The surface to be bound on this fimbrial outer membrane usher protein from Salmonella enterica poses a mixed chemical problem. Its strands expose isoleucine, valine, leucine and tyrosine side chains, with charged and polar groups close by. A binder has to cover the greasy parts without stranding polar groups that would otherwise be satisfied by water.

Target sequence: RLNDTIAIINAPYLEGAAVQGRPYLRTNAKGYAVFEALTPYRQNFISLDVSESESDVALLGNRKVTVPYRGAVVLVDFETETSKPFYFLARRADCEP

The starting binder is a nanobody: QVQLVESGGGLVQAGGSLRLSCAASGYTSSLVWMGWYRQAPGKERELVAGIIPDDGNTYYADSVKGRFTISRDNAKNTVYLQMNSLKPEDTAVYYCAALSRYSGNDLYWGQGTQVTVSS

Numbering runs sequentially along each chain, with no antibody scheme. All structures here are predicted, and every verdict on binding is computed from the modelled interface rather than measured. Each variant mutates the template, meaning the best nanobody so far, and is compared with it.

## Arg101 to Tyr

Arg101, in CDR3, hydrogen bonds to the target's Tyr32. With Tyr in its place, the prediction is essentially level and the template stands. The ring only grazes target Asn10, Leu75 and Asp77, which suggests that the arginine's bond contributes little here.

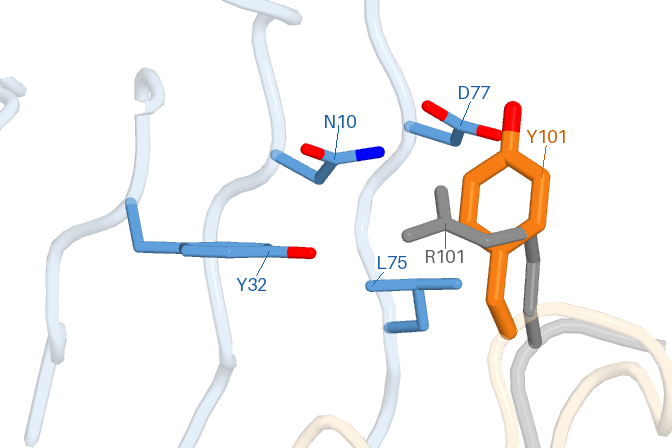
Arg101 to Tyr near Asn10, Tyr32, Leu75 and Asp77, with the old side chain gray, the new one orange and target residues blue. Here and below, any dashes link polar atoms that lie close in one sampled model; the text follows the consensus of the predictions, so the two can differ.

## Leu99 to Pro

Leu99, also in CDR3, lies against the target's Val73, Val74 and Leu75. Proline comes out far behind in the prediction, with no reliable binding arrangement. It probably both removes hydrophobic cover and constrains the loop backbone.

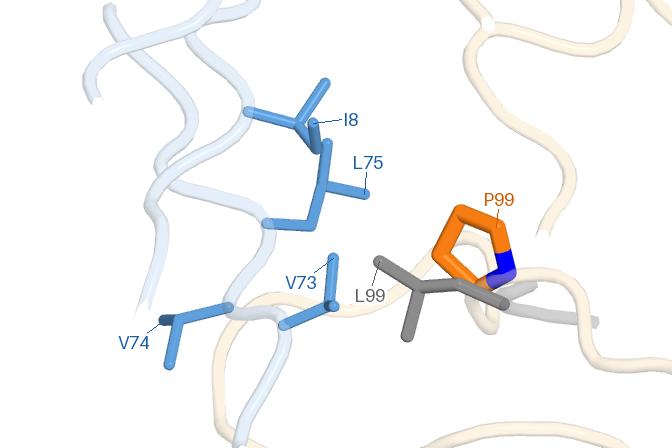
Leu99 to Pro, with target Ile8, Val73, Val74 and Leu75.

## Asn57 to Ile

In CDR2, Asn57 only brushes target Asn28, Tyr32 and Val34. The Ile variant comes out far ahead in the prediction and becomes the template. Ile57 packs against Tyr32 and Val34, a surface that likely suits a branched hydrocarbon better than an amide. The binder's Arg101 also trades its bond to Tyr32 for a salt bridge with target Asp77.

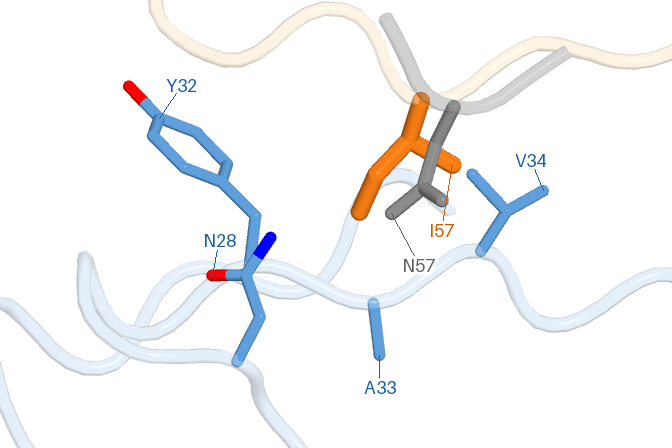
Asn57 to Ile, with target Asn28, Tyr32, Ala33 and Val34.

## Asp54 to Glu

Asp54 of CDR2 packs and hydrogen bonds with target Lys30 and Tyr32, and forms a salt bridge to the lysine. Glu finishes about even, so Asp stays. The longer acid keeps the packing and hydrogen bonds but not the salt bridge, apparently at little cost.

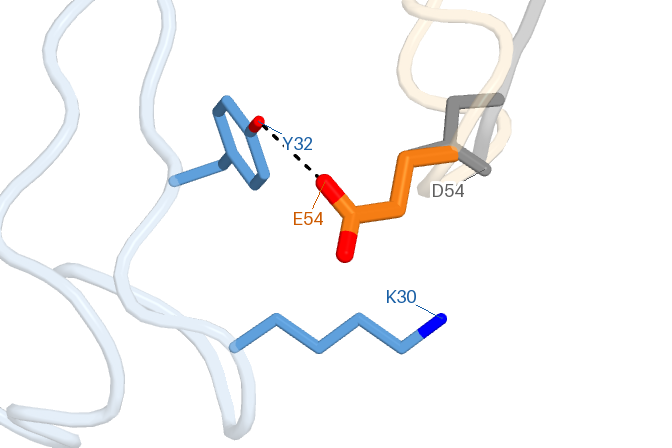
Asp54 to Glu, with target Lys30 and Tyr32.

## Tyr59 to Ser

Tyr59, further along CDR2, rests on target Ile6 and Glu36 and hydrogen bonds to the backbone of Asn3. The prediction puts Ser behind. It hardly reaches Ile6, Val34 or Glu36, and is presumably too short to cover this area.

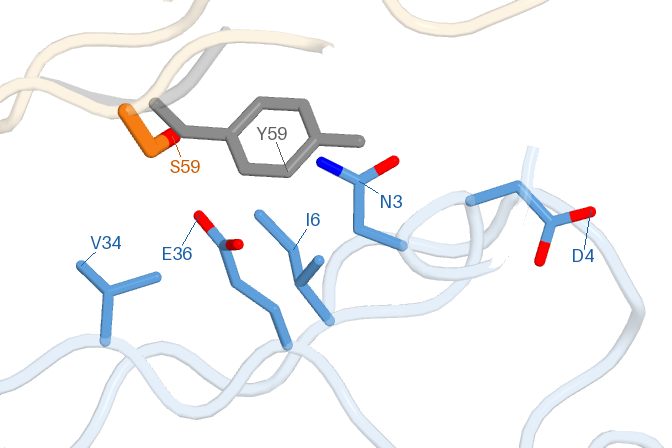
Tyr59 to Ser, with target Asn3, Ile6, Val34 and Glu36.

## Leu99 to Tyr

Here Tyr replaces the leucine covering the target's Val73 to Leu75. It falls far behind, and no convincing complex is predicted. A long, rigid ring with a polar tip may not fit that space.

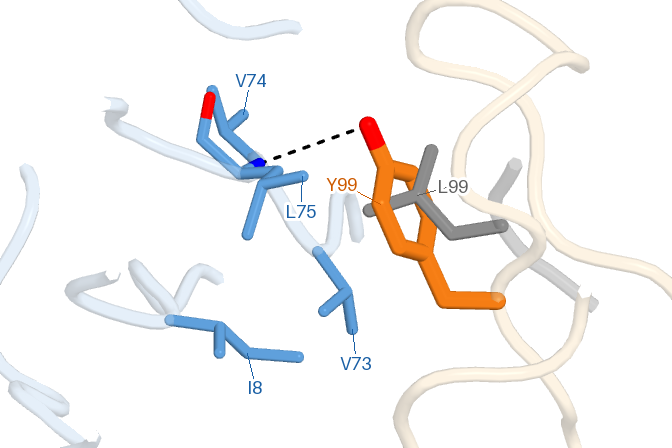
Leu99 to Tyr, with target Ile8, Val73, Val74 and Leu75.

## Tyr59 to Arg

Arg replaces the tyrosine that contacts target Asn3, Ile6 and Glu36. This variant comes out behind. Arg59 packs on Val34 and forms a salt bridge with Glu36, but the nanobody's framework loses its hold: Tyr37 leaves the backbone of target Gly71, and Leu47 leaves Ile6 and Val73. The new ion pair seems insufficient compensation.

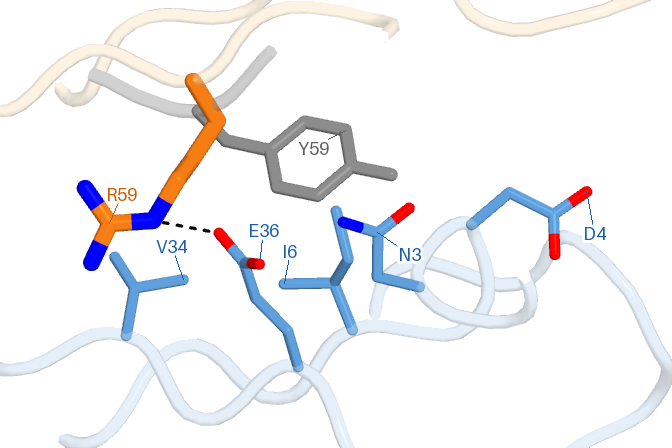
Tyr59 to Arg, with target Asn3, Ile6, Val34 and Glu36.

## Asp54 to Lys

This mutation reverses the charge of Asp54, the partner of target Lys30 and Tyr32. In the prediction it trails the template. Lys54 keeps only a backbone hydrogen bond to Lys30, and contacts elsewhere reshuffle. Repulsion between the lysines is a plausible cause.

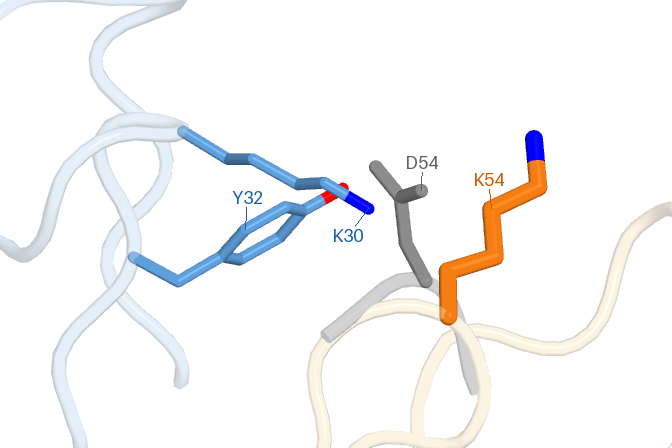
Asp54 to Lys, with target Lys30 and Tyr32.

## Tyr59 to Asp and Leu99 to Asn

Tyr59 contacts target Asn3, Ile6 and Glu36, while Leu99 covers Val73 to Leu75. Changing both leaves the variant far behind, without a dependable pose. Both sites lose hydrophobic surface, though this variant cannot apportion the blame.

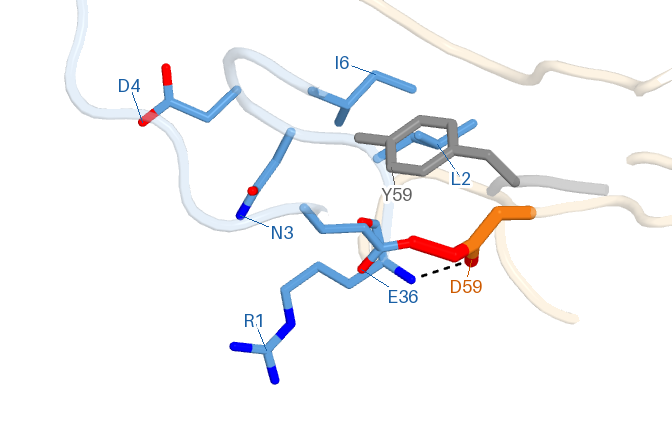
Tyr59 to Asp, with target Asn3, Asp4, Ile6 and Glu36.

## Asp55 to Val

Asp55, in CDR2, hydrogen bonds to target Asn28 and leans on Tyr32. Val comes out ahead in the prediction and is carried forward. It packs against Tyr32 and Lys30, so the ring and the lysine's hydrocarbon stem may prefer a nonpolar neighbour. The binder's Ile52 also picks up target Val34, and Arg101 regains its bond to Tyr32, although Asp54 loses some contact.

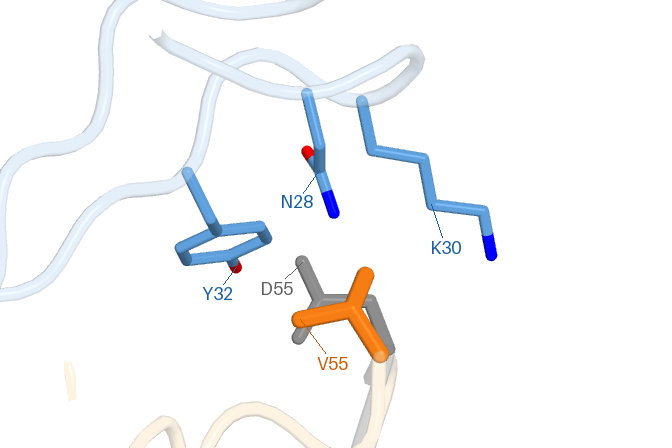
Asp55 to Val, with target Asn28, Lys30 and Tyr32.

## Val55 to Gln and Leu99 to Gln

Val55 sits on target Lys30 and Tyr32, and Leu99 on Val73 to Leu75. The double glutamine variant lands far behind, and the model cannot place it with confidence. Amides probably suit these contacts poorly, but either mutation could be responsible.

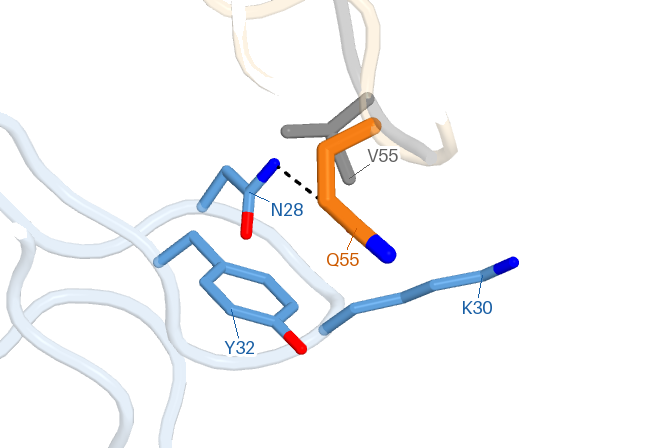
Val55 to Gln, with target Asn28, Lys30 and Tyr32.

## Val55 to Leu and Tyr59 to Phe

These conservative mutations alter the valine on target Lys30 and Tyr32 and the tyrosine by Asn3, Ile6 and Glu36. Together they come out far behind. Leu55 holds only Tyr32, Phe59 still packs but lacks the hydroxyl to bond to Asn3, and the binder's Asp54 loses Lys30. Small changes in shape and hydrogen bonding may add up, with neither isolated as the cause.

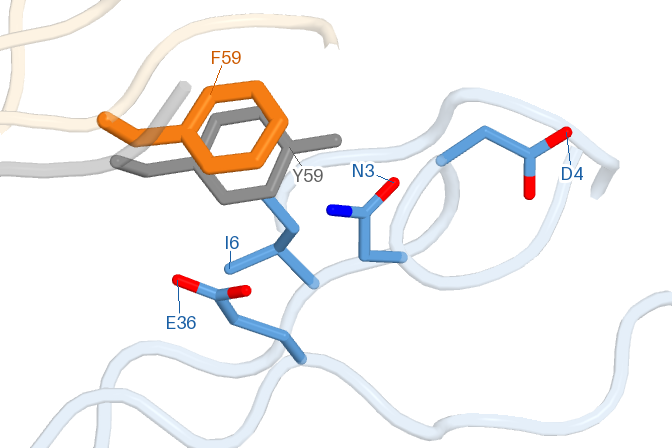
Tyr59 to Phe, with target Asn3, Asp4, Ile6 and Glu36.

## Leu99 to Phe

Phe takes the place of the leucine on target Val73, Val74 and Leu75. The prediction places it behind. The ring misses Val74, and framework Tyr37 and Leu47 lose their target contacts. Its bulk may alter how the nanobody seats, so hydrophobicity alone seems insufficient.

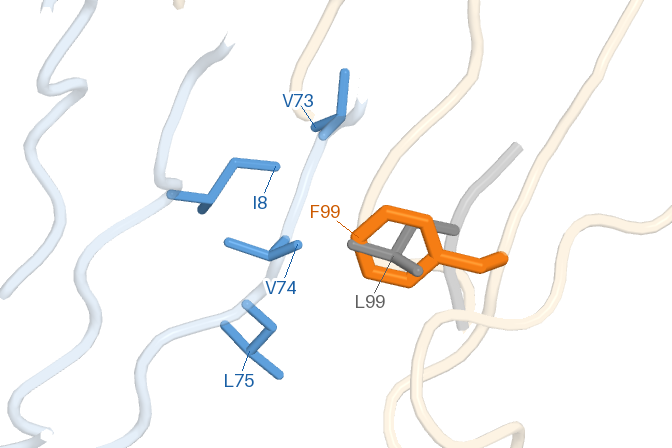
Leu99 to Phe, with target Ile8, Val73, Val74 and Leu75.

## Leu99 to Asn

This time Asn alone replaces the leucine on the same target stretch. It comes out behind. Asn99 touches Leu75 and hydrogen bonds to the backbone of Val73, but no longer packs on either valine. Roughly the right size apparently cannot substitute for nonpolar character.

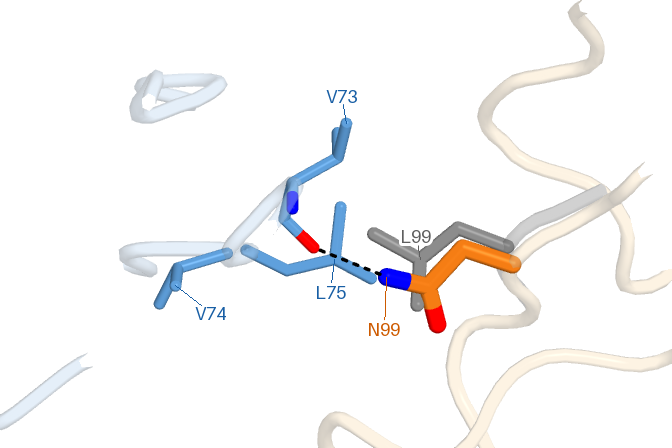
Leu99 to Asn, with target Val73, Val74 and Leu75.

## Val55 to Trp and Tyr59 to Trp

Tryptophans replace Val55, on target Lys30 and Tyr32, and Tyr59, by Asn3, Ile6 and Glu36. The pair ends up far behind. Both rings make contact, and Trp59 hydrogen bonds to Glu36, yet the binder's Trp33, Ile52 and Asp54 each lose a partner. Crowding is possible, though it cannot be assigned to either ring.

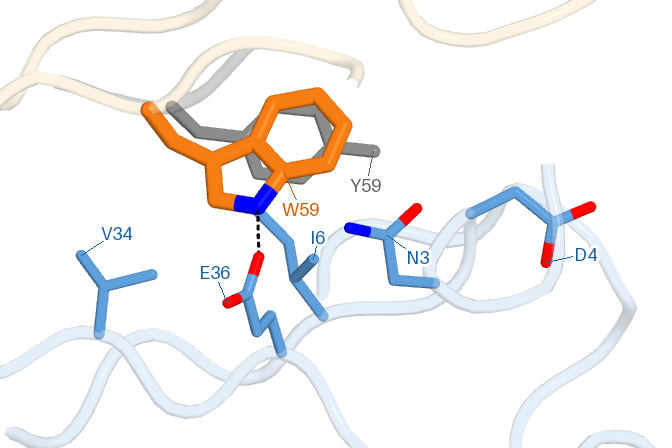
Tyr59 to Trp, with target Asn3, Ile6, Val34 and Glu36.

## Val32 to Ile

The binder's Val32, in CDR1, touches target Leu75. Ile comes out neither ahead nor behind, and Val is retained. The contact is unchanged, so the extra carbon seems to add nothing.

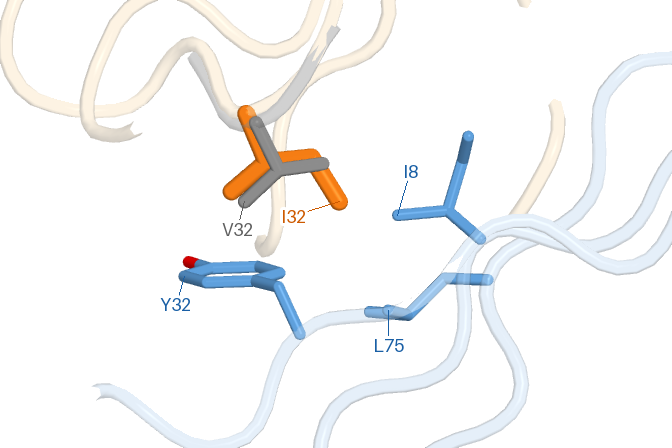
Val32 to Ile, with target Ile8, Tyr32 and Leu75.

## Trp33 to Gly and Asp54 to Glu

Trp33 of CDR1 packs on target Ile6, Ile8 and Val73, while Asp54 pairs with Lys30. The combination comes out ahead in the prediction, and both mutations enter the template. Gly33 scarcely touches Ile8, while Glu54 keeps the salt bridge and adds packing and a hydrogen bond with Tyr32. The binder's Tyr59 leaves target Asn3 and Glu36 for Val34 and Val73.

Removing the indole may make room for that rearrangement. Glu54 alone was neutral, but on an earlier template, so the credit remains with the pair.

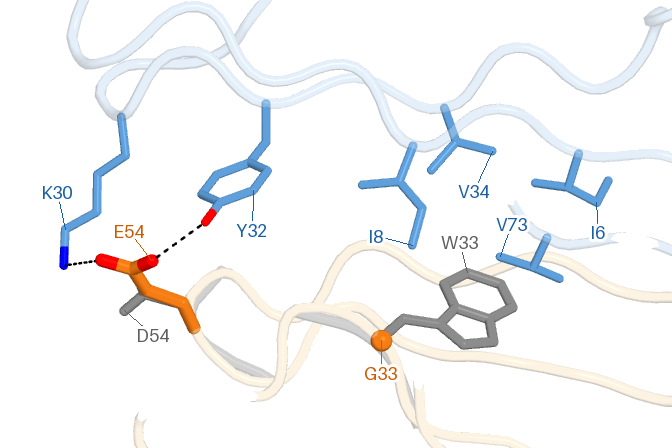
Trp33 to Gly and Asp54 to Glu, with target Ile6, Ile8, Lys30, Tyr32, Val34 and Val73.

## Tyr59 to Gly

Tyr59 now covers target Ile6, Val34 and Val73. Gly puts the variant far behind. It makes no lasting contact, the pose shifts, and the binder's Ile52 and Ile57 both lose Val34. The ring probably helps seat all of CDR2.

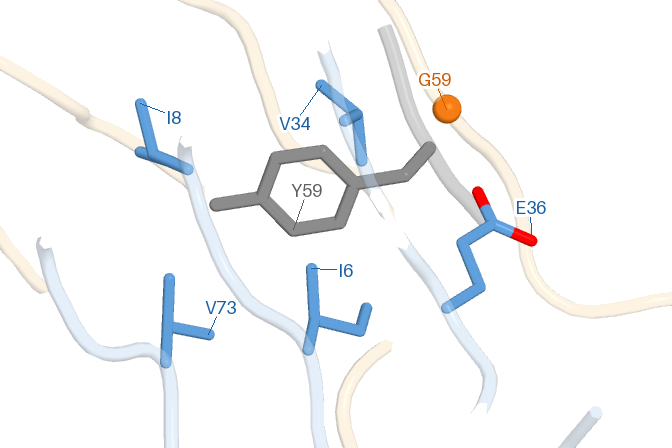
Tyr59 to Gly, with target Ile6, Ile8, Val34, Glu36 and Val73.

## Tyr59 to Ser on the Gly33 template

Ser replaces the same ring on target Ile6, Val34 and Val73. It comes out behind in the prediction. Its hydrogen bond to target Glu36 apparently cannot repay the lost packing.

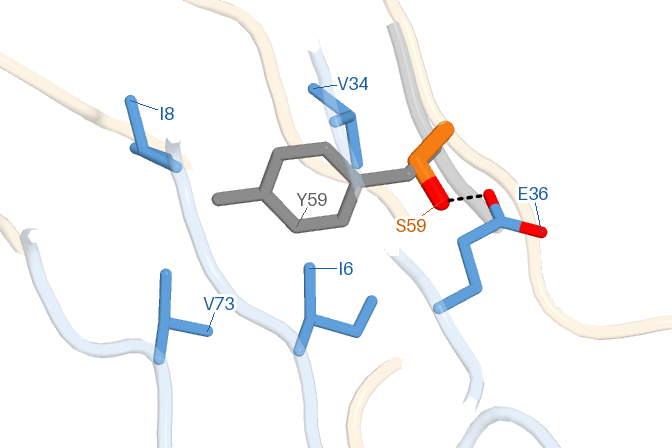
Tyr59 to Ser, with target Ile6, Ile8, Val34, Glu36 and Val73.

## What the target asks of a binder

The best design carries Trp33 to Gly, Asp54 to Glu, Asp55 to Val and Asn57 to Ile. It comes out far ahead of the start in the prediction, with a confidently modelled interface.

Its sequence: QVQLVESGGGLVQAGGSLRLSCAASGYTSSLVGMGWYRQAPGKERELVAGIIPEVGITYYADSVKGRFTISRDNAKNTVYLQMNSLKPEDTAVYYCAALSRYSGNDLYWGQGTQVTVSS

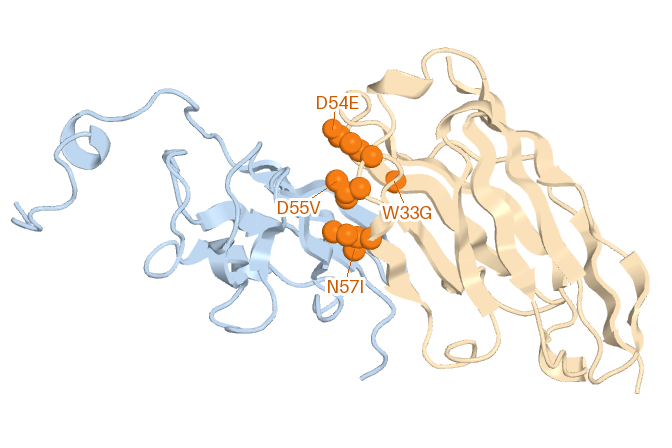
The whole final complex, with the target pale blue, the binder pale orange and side chains that differ from the start as orange spheres.

The predictions favor closely fitted hydrophobic cover. Binder position 99 does best with Leu on the target's Val73 to Leu75, and position 59 with Tyr over Ile6, Val34 and Val73. Around target Tyr32 and Val34, they favor compact branched side chains, Ile57 and Val55, alongside Ile52. Position 54 suits an acid facing target Lys30. Framework Tyr37 and Leu47 add support at target Gly71 and Ile6, while position 33 can do without its large ring, at least together with Glu54. Binder positions 32 and 101 tolerate the substitutions tried.

The predictions argue against proline, aromatic or polar residues at 99, small residues or arginine at 59, lysine at 54, and the paired changes tried at 55 and 59. On this surface, a new hydrogen bond or salt bridge is not expected to make up for lost hydrophobic packing.